Researcher: The target is a bacterial phosphoribosyl-ATP pyrophosphatase.

Target sequence: MADDHAFLAELEALLDQRLRERPEASYVTRLSERGARRVAQKVGEEGVECALAVAAGDRDEAREEAADLLFHLMLALRQVDLRLADVVAVLAQRHQDR

Starting nanobody, numbered sequentially along the chain: QVQLVESGGGSVQAGGSLRLSCAASGVTSGLLSMGWFRQAPGKQREFVAAIYSISGLTYYADSVKGRFTITRDNAKNTMYLQMDSLKPEDTAVYYCNAQDLNDSPRIYNYWGQGTQVTVSS

Computed backbone of the complex, before any changes:
Amino acid sequence: MADDHAFLAELEALLDQRLRERPEASYVTRLSERGARRVAQKVGEEGVECALAVAAGDRDEAREEAADLLFHLMLALRQVDLRLADVVAVLAQRHQDR
Amino acid sequence: QVQLVESGGGSVQAGGSLRLSCAASGVTSGLLSMGWFRQAPGKQREFVAAIYSISGLTYYADSVKGRFTITRDNAKNTMYLQMDSLKPEDTAVYYCNAQDLNDSPRIYNYWGQGTQVTVSS
């Protein structure tokens, strides 16, 4: 598999592009035009779906819901000018402080 | 909807070269990635090479590293695969692939119809 970190960075850059250019019929455009609250609601919704799939032991569903959660989390972070790398840095710092 | 059209396939003797092209149409703002896969008769489709649209980073299957080069012309949404030092085991149908965010939160894979590459001894 190619470098998964490079993929996440590329996906984040694509999300930025879609937020900037706002192409017609884009899911990112439709969601972001409804405001930051709607993006935040999607994070909550996908988080619950992911948790339910994990609790049920449904590996395939958990994988799909976790991917949806990650996608929406990345989009939500852009609403407050944060990148996924900033979040990873927090986790890395906590590990070092142990 | 993104549509992909391959060209440049053909027959060549071992040691020779071919250049494949893939033109993408129906792209609304930009693709996440473009790449090549190949499938020999009776085998599963296997990864050959990919290039990310924004970063320009490239990836190759071990079997083609040093012999194949993927490049892209972003202005034309066209990707190229330069295949040098071709071997009989490179014989396959080569498929262009692209990834994009469609009208959903999920990444969709688009596929071309394929172009035959035949390498003879």

Modeller: All structures and outcomes here are computed, with each effect coming from a comparison of predicted interfaces and none from measurement.

Researcher: What do L32F in the binder's CDR1 and D103N in its CDR3 do?

Modeller: The prediction is about level, so the starting design remains the parent. Phe32 keeps leucine's contacts with the target's Phe7, Glu10 and Leu14 and adds Leu11. Neutral Asn103 gives up the salt bridge to target Arg30, and binder Asp100 loses its bridge to target Arg18. Extra packing may offset the lost charge pairing.

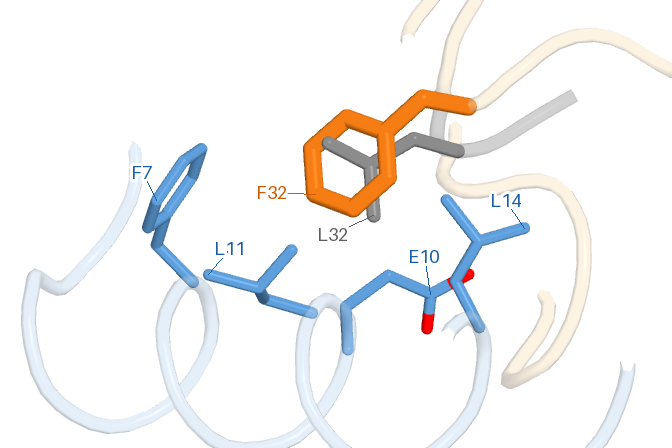
L32F is shown with the old side chain in gray, the new one in orange, and target Phe7, Glu10, Leu11 and Leu14 in blue. Each close-up shows one of several predicted models, with close polar atoms joined by dashes; the text goes by what most predictions agree on, which may be fewer bonds.

Researcher: What about S29R in CDR1 with N102G in CDR3?

Modeller: That is a predicted gain, and both mutations enter the parent. Ser29 hydrogen bonds to target Arg18, whereas Arg29 lies against it despite their like charges; both touch target Pro23. Asn102 only grazes target Tyr27, but Gly102 forms a hydrogen bond with it, backbone to backbone. Binder Asp103 also gains contacts with target Ala25 and Tyr27. Glycine may let the loop settle closer, though neither mutation is tested alone.

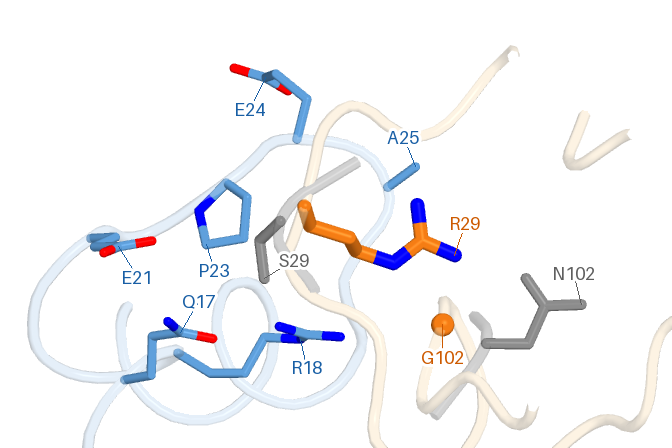
S29R and N102G are shown with target residues including Arg18, Pro23 and Ala25.

Researcher: How do G30L, S55R and S104M fare, one in each CDR?

Modeller: Together they give a predicted gain and become the parent. Leu30 keeps the backbone hydrogen bond to target Arg18 and adds packing against Gln17. Arg55 replaces serine's hydrogen bonds to target Glu10 with a salt bridge, while binder Ser53 and Ile54 lose their backbone bonds to that glutamate. Met104, like serine, hardly meets target Tyr27. The new packing and charge pairing plausibly outweigh the lost bonds.

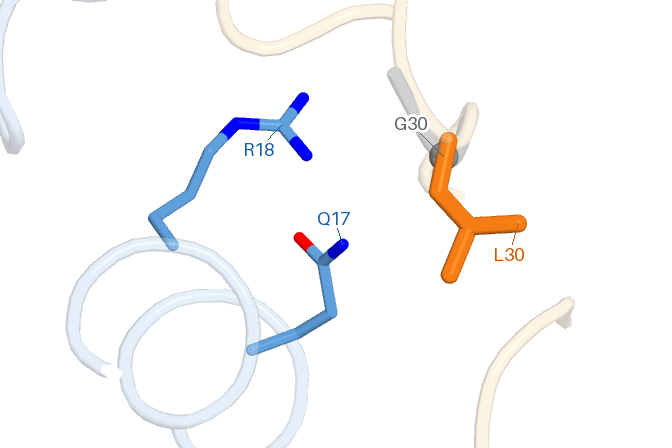
G30L is shown with target Gln17 and Arg18.

Researcher: What if L32F is paired with P105V in CDR3?

Modeller: The predicted loss is large, and the parent stays. The variant cannot be placed reliably on the target. In the parent, Pro105 rests against the target's Tyr27, Phe71 and His72. Since L32F is tolerated in the first round, I suspect that valine is a poor substitute for proline's compact, loop-constraining ring.

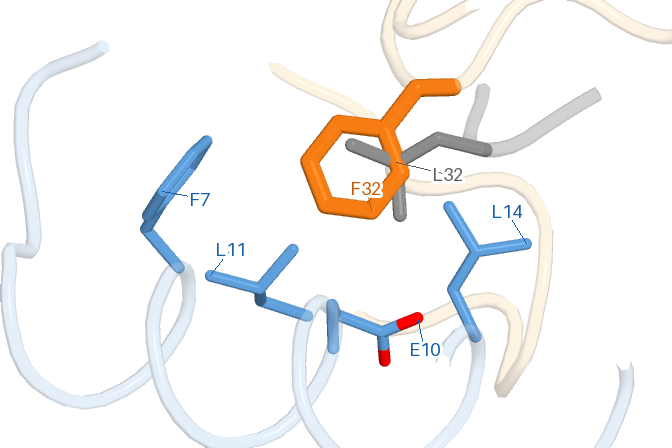
L32F appears with target Phe7, Glu10, Leu11 and Leu14.

Researcher: And R55W with G102T?

Modeller: They bring a large predicted loss and are dropped. There is no dependable pose to inspect. Tryptophan cannot reproduce Arg55's salt bridge to target Glu10, and branched threonine may hinder the backbone approach that Gly102 makes to target Tyr27. Either could be responsible.

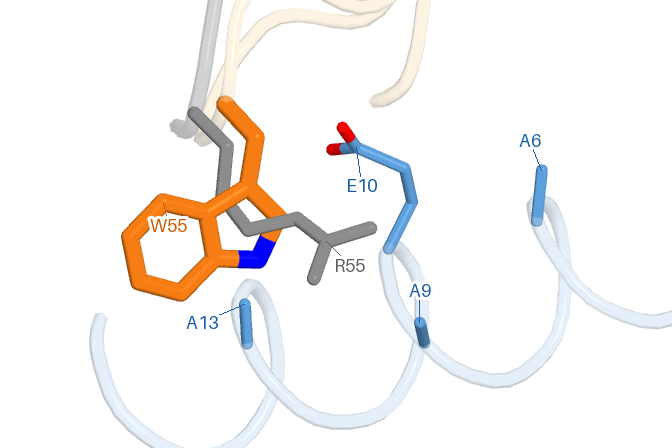
R55W is shown with target Ala6, Ala9, Glu10 and Ala13.

Researcher: What comes of L30G, I54F and L101F?

Modeller: A large loss is predicted, with no trustworthy placement, so the parent holds. Its Ile54 in CDR2 lies along the target helix at Ala13, Leu14 and Gln17, and its Leu101 in CDR3 meets target Leu14 and Phe71. Phenylalanine may be too bulky at either site. Gly30 also removes the side chain that touches target Gln17, although the starting design manages without it.

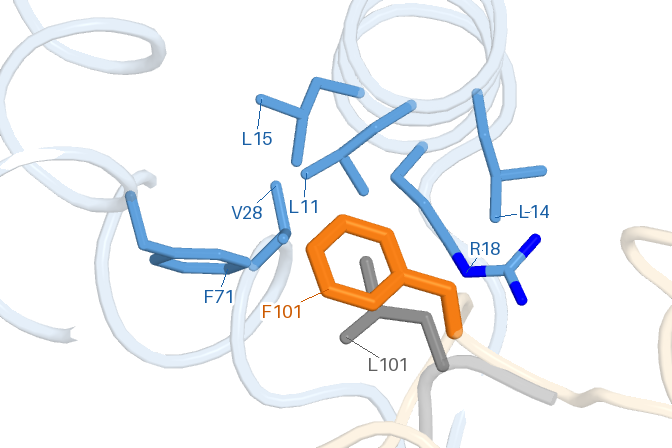
L101F is laid onto the parent's pose, with target residues including Leu14, Arg18 and Phe71.

Researcher: How about L30I and M104S?

Modeller: This round yields a predicted gain, and the pair is carried forward. Ile30 meets target Gln17 and Arg18 just as leucine does, and position 104 still only brushes target Tyr27, so the local contacts do not explain it. Elsewhere, binder Tyr59 gains a hydrogen bond to target Glu10 and binder Arg55 reaches target Ala13, while binder Asp103 loses a backbone bond to target Arg30.

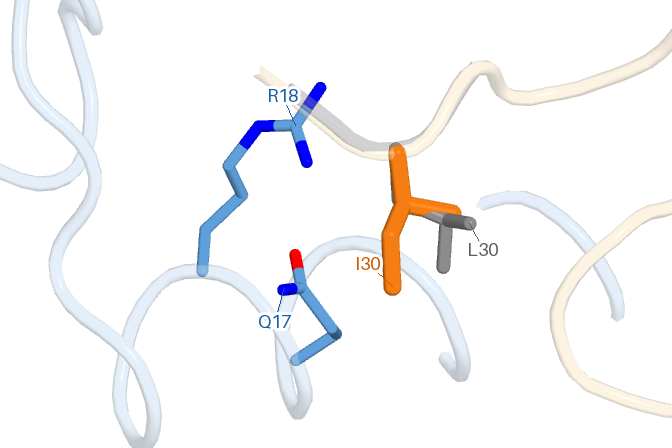
L30I is shown with target Gln17 and Arg18.

Researcher: What happens with Y59L in CDR2, plus D103T and I107V in CDR3?

Modeller: The parent stays, as the predicted loss is large. Leu59 loses tyrosine's packing against target Ala2 and Ala6 and its hydrogen bond to Glu10. Thr103 still touches target Ala25 but lacks aspartate's hydrogen bonds to Ala25 and Tyr27 and its salt bridge to Arg30. Binder position 107 has little contact to lose, so the other mutations seem likelier causes.

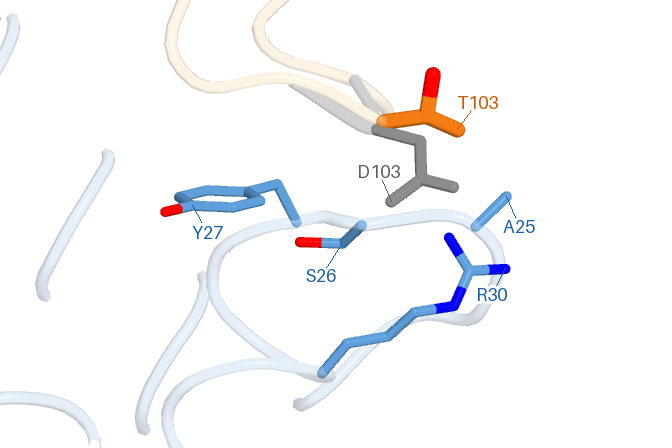
D103T is shown with target Ala25, Ser26, Tyr27 and Arg30.

Researcher: What do L101I and D103E do?

Modeller: Conservative as they are, they produce a large predicted loss and are set aside. Ile101 retains leucine's contacts with target Leu14, Arg18 and Phe71. Glu103 keeps the negative charge, yet loses the salt bridge to target Arg30 and the hydrogen bonds to Ala25 and Tyr27. Binder Tyr59 also lets go of target Ala6 and Glu10. Glutamate may be too long here, though isoleucine's branching could contribute.

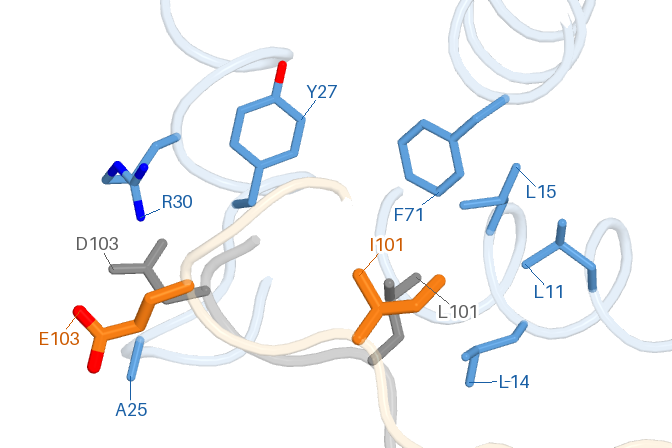
L101I and D103E appear with target residues including Leu14, Ala25, Tyr27, Arg30 and Phe71.

Researcher: And L31S in CDR1 with L101R?

Modeller: That is a large predicted loss without a credible pose, leaving the parent unchanged. Binder Leu31 only skims target Leu14, whereas binder Leu101 sits against target Leu14 and Phe71. Putting a charge into that hydrophobic patch is the likelier problem, although Leu31 might help shape its own loop.

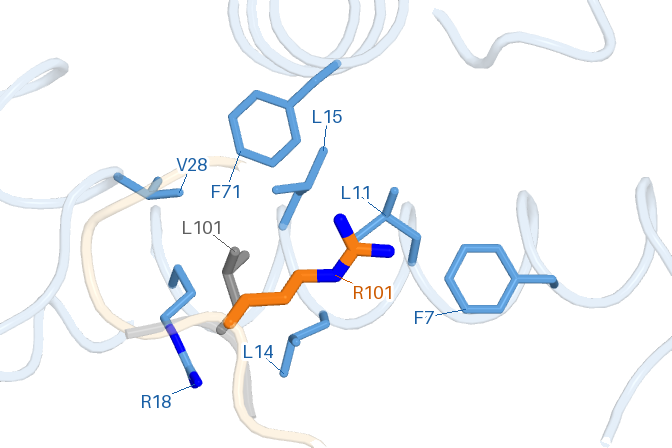
L101R is overlaid on the parent's pose, with target residues including Leu11, Leu14, Arg18 and Phe71.

Researcher: How does CDR3 respond to G102N and P105G?

Modeller: With a large predicted loss, so neither is kept. Asn102 loses the backbone bond to target Tyr27, and Gly105 keeps only a trace of proline's contact with the target's aromatic rings. Between them, binder Asp103 loses its packing against target Ala25 and its bridge to Arg30. This suggests that the stretch works as a unit.

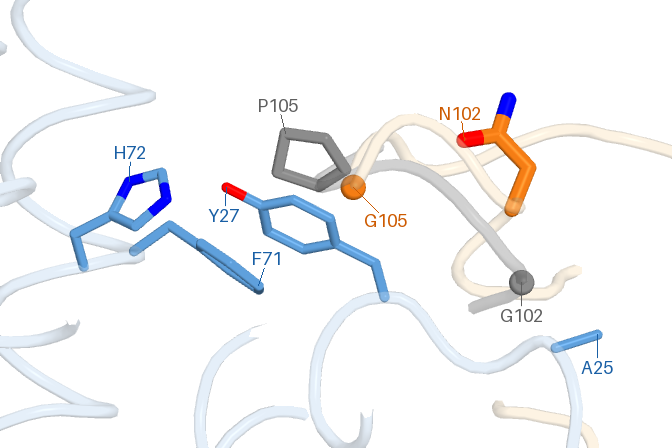
P105G and G102N are shown with target Ala25, Tyr27, Phe71 and His72.

Researcher: What if P105G comes with I30V instead?

Modeller: The predicted loss is again large, and the parent stands. Val30 preserves isoleucine's contacts and adds target Leu14. Gly105 once more gives up close packing against target Tyr27, Phe71 and His72. Removing proline is common to both rounds, which points to it without isolating it.

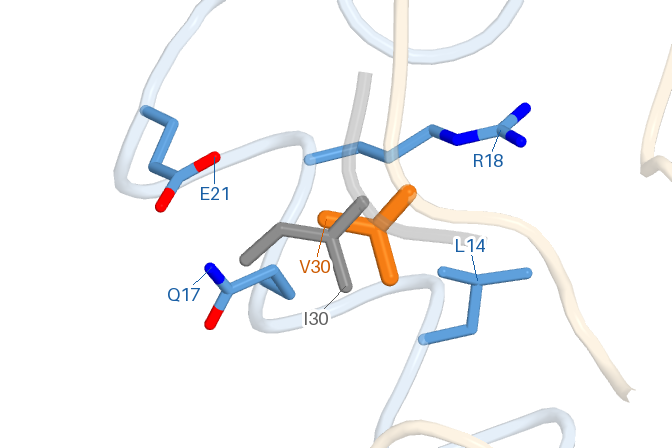
I30V is shown with target Leu14, Gln17, Arg18 and Glu21.

Researcher: What about L32R with R106Y in CDR3?

Modeller: The pair is dropped after a large predicted loss, with its placement unresolved. In the parent, Leu32 covers target Phe7, Glu10 and Leu14, and binder Arg106 forms salt bridges with target Glu64 and Asp68. These mutations put charge on a mostly hydrophobic surface and withdraw it from an acidic one, and either could be costly.

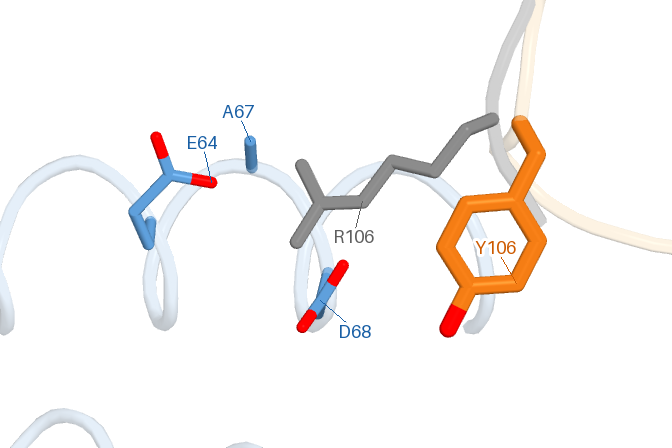
R106Y is laid onto the parent's pose beside target Glu64, Ala67 and Asp68.

Researcher: How do Y52R in CDR2 and N97T and D100S in CDR3 turn out?

Modeller: They give a large predicted loss and no reliable complex, so the parent remains. Its Tyr52 lies against target Ala2 and Glu10 and hydrogen bonds to Ala2's backbone, a fit arginine may not reproduce. Serine cannot replace the salt bridge from binder Asp100 to target Arg18. Binder Asn97 has no consistent target contact, so any effect there is probably indirect.

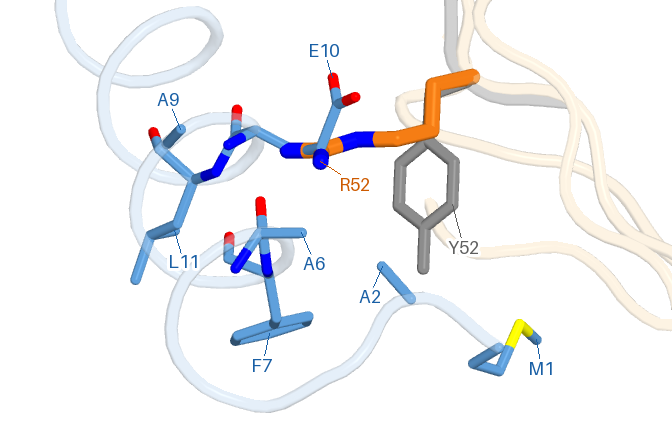
Y52R is overlaid on the parent's pose, with target residues including Ala2, Phe7 and Glu10.

Researcher: And S33Y in CDR1 with Y59F?

Modeller: A large predicted loss keeps them out of the parent. Phe59 still touches target Ala2, but loses Ala6 and lacks the hydroxyl that bonds to Glu10. Binder Pro105 also loses contact with target His72. Neither serine nor tyrosine at 33 steadily touches the target, so the cause may be the missing hydroxyl, crowding within the binder by Tyr33, or both.

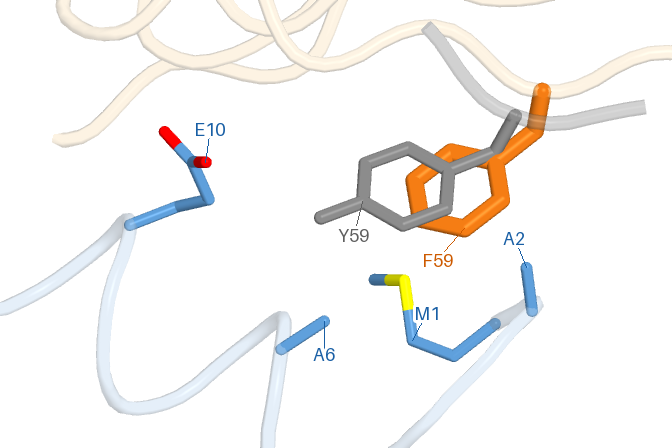
Y59F is shown with target Met1, Ala2, Ala6 and Glu10.

Researcher: What follows from I30E and I107K?

Modeller: The prediction is a large loss, with no settled pose, and the parent is retained. Its Ile30 leans on target Gln17, and its Ile107 is at the fringe of target Phe7 and Leu11. Charged side chains may be poor replacements, particularly lysine near those hydrophobic residues, but the contacts cannot establish the cause.

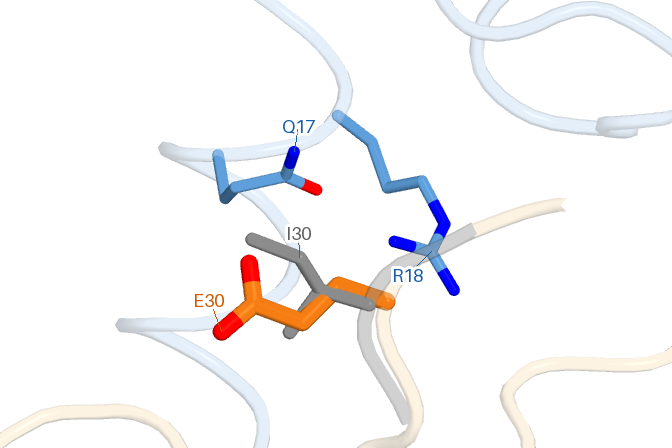
I30E is laid onto the parent's pose beside target Gln17 and Arg18.

Researcher: How about L32Y with Y59N?

Modeller: These also show a large predicted loss and are discarded. The binder shifts: Tyr32 meets target Leu11 but loses Phe7, and Asn59 only grazes target Met1 and Ala2, with no bond to Glu10. Binder Pro105 comes away from target Phe71 and His72. Changing the fit along the target's first helix seems able to disturb CDR3 too.

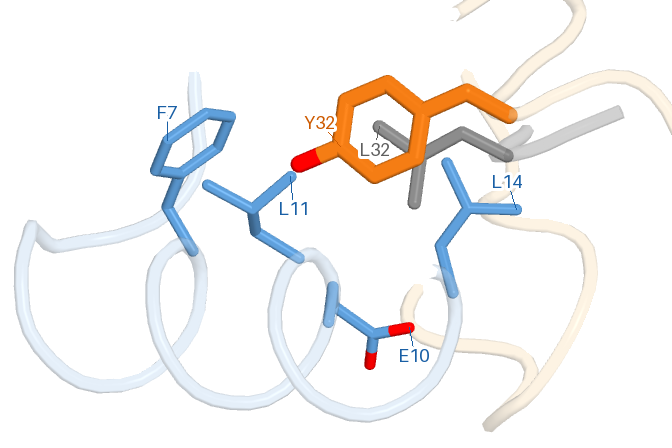
L32Y is shown with target Phe7, Glu10, Leu11 and Leu14.

Researcher: What do L32P and D103V give?

Modeller: A large predicted loss, so the parent is unchanged. No convincing pose emerges. Proline could distort CDR1 and forfeit leucine's packing against target Phe7 and Leu14, while valine offers none of aspartate's polar side-chain chemistry to target Tyr27 and Arg30.

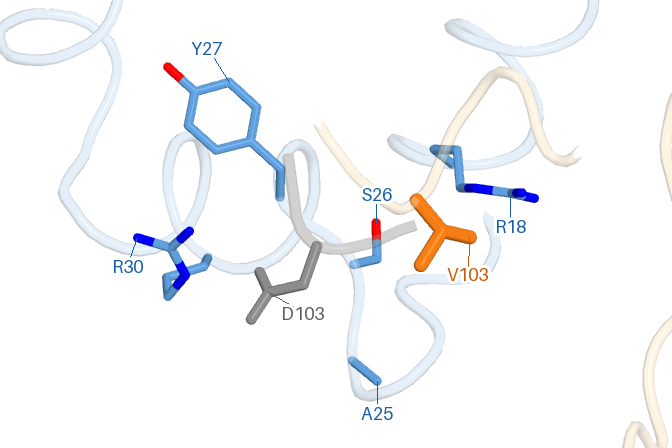
D103V is overlaid on the parent's pose, with target residues including Ala25, Tyr27 and Arg30.

Researcher: And N97Y with P105K?

Modeller: The predicted loss is large, and neither is adopted. Position 97 still has no stable target contact. Lys105 touches target Tyr27 and Phe71 but loses His72 and brings positive charge near target Lys42. Binder Ile30 also loses its hold on target Gln17 and Arg18. Repulsion and a looser loop are plausible causes, though Tyr97 could act indirectly.

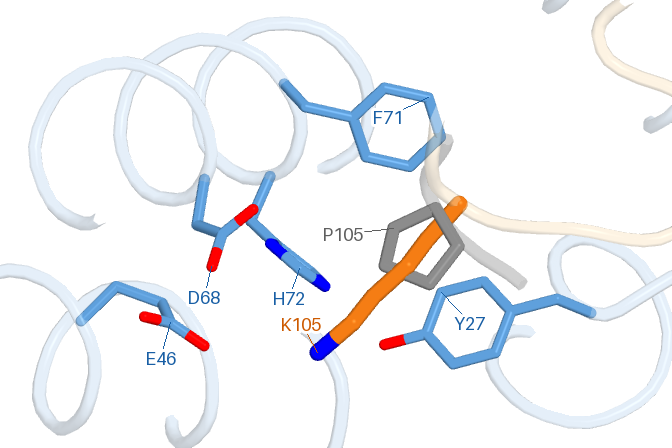
P105K is shown with target residues including Tyr27, Phe71 and His72.

Researcher: Which design comes out best overall?

Modeller: The parent formed in the seventh round, which differs from the start by S29R, G30I, S55R and N102G. It shows a large predicted gain over the start, and its interface is modelled with confidence.

Final sequence: QVQLVESGGGSVQAGGSLRLSCAASGVTRILLSMGWFRQAPGKQREFVAAIYSIRGLTYYADSVKGRFTITRDNAKNTMYLQMDSLKPEDTAVYYCNAQDLGDSPRIYNYWGQGTQVTVSS

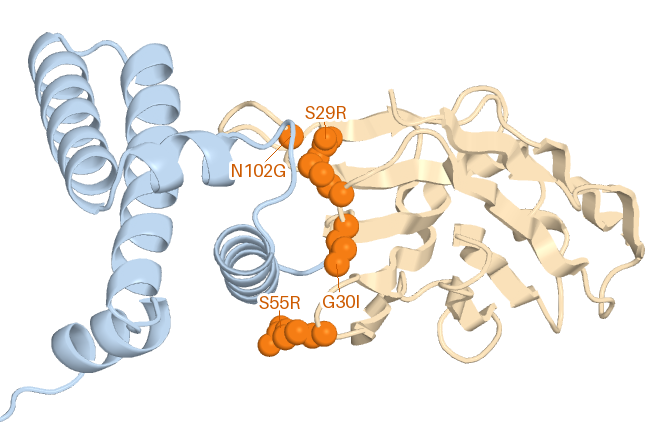
The whole final complex shows the target in pale blue and the binder in pale orange, with side chains that differ from the start as orange spheres.

Researcher: So what does this target want from a binder?

Modeller: The predictions favor moderately sized hydrophobic side chains surrounded by matched polar contacts. Binder Leu32, Ile54 and Leu101 gather around target Leu14, with Ile30 packing against target Gln17. In CDR3, they favor Gly102 for its backbone bond to target Tyr27, a short acidic Asp103 facing target Ala25, Tyr27 and Arg30, and Pro105 against target Tyr27, Phe71 and His72.

Around these, the favored design pairs binder Arg55 and Tyr59 with target Glu10, binder Asp100 with target Arg18, and binder Arg106 with target Glu64 and Asp68. Its Tyr52 meets target Ala2, and its Arg29 lies against target Arg18 and Pro23.

The predictions disfavor replacing binder Pro105, Gly102 or Tyr59, or putting charge at 32 or 101. Replacing Asp103 also fares poorly once Gly102 is present, although asparagine there is tolerated alongside Phe32 in the starting design. Because every round combines mutations, these preferences for individual positions remain inferences.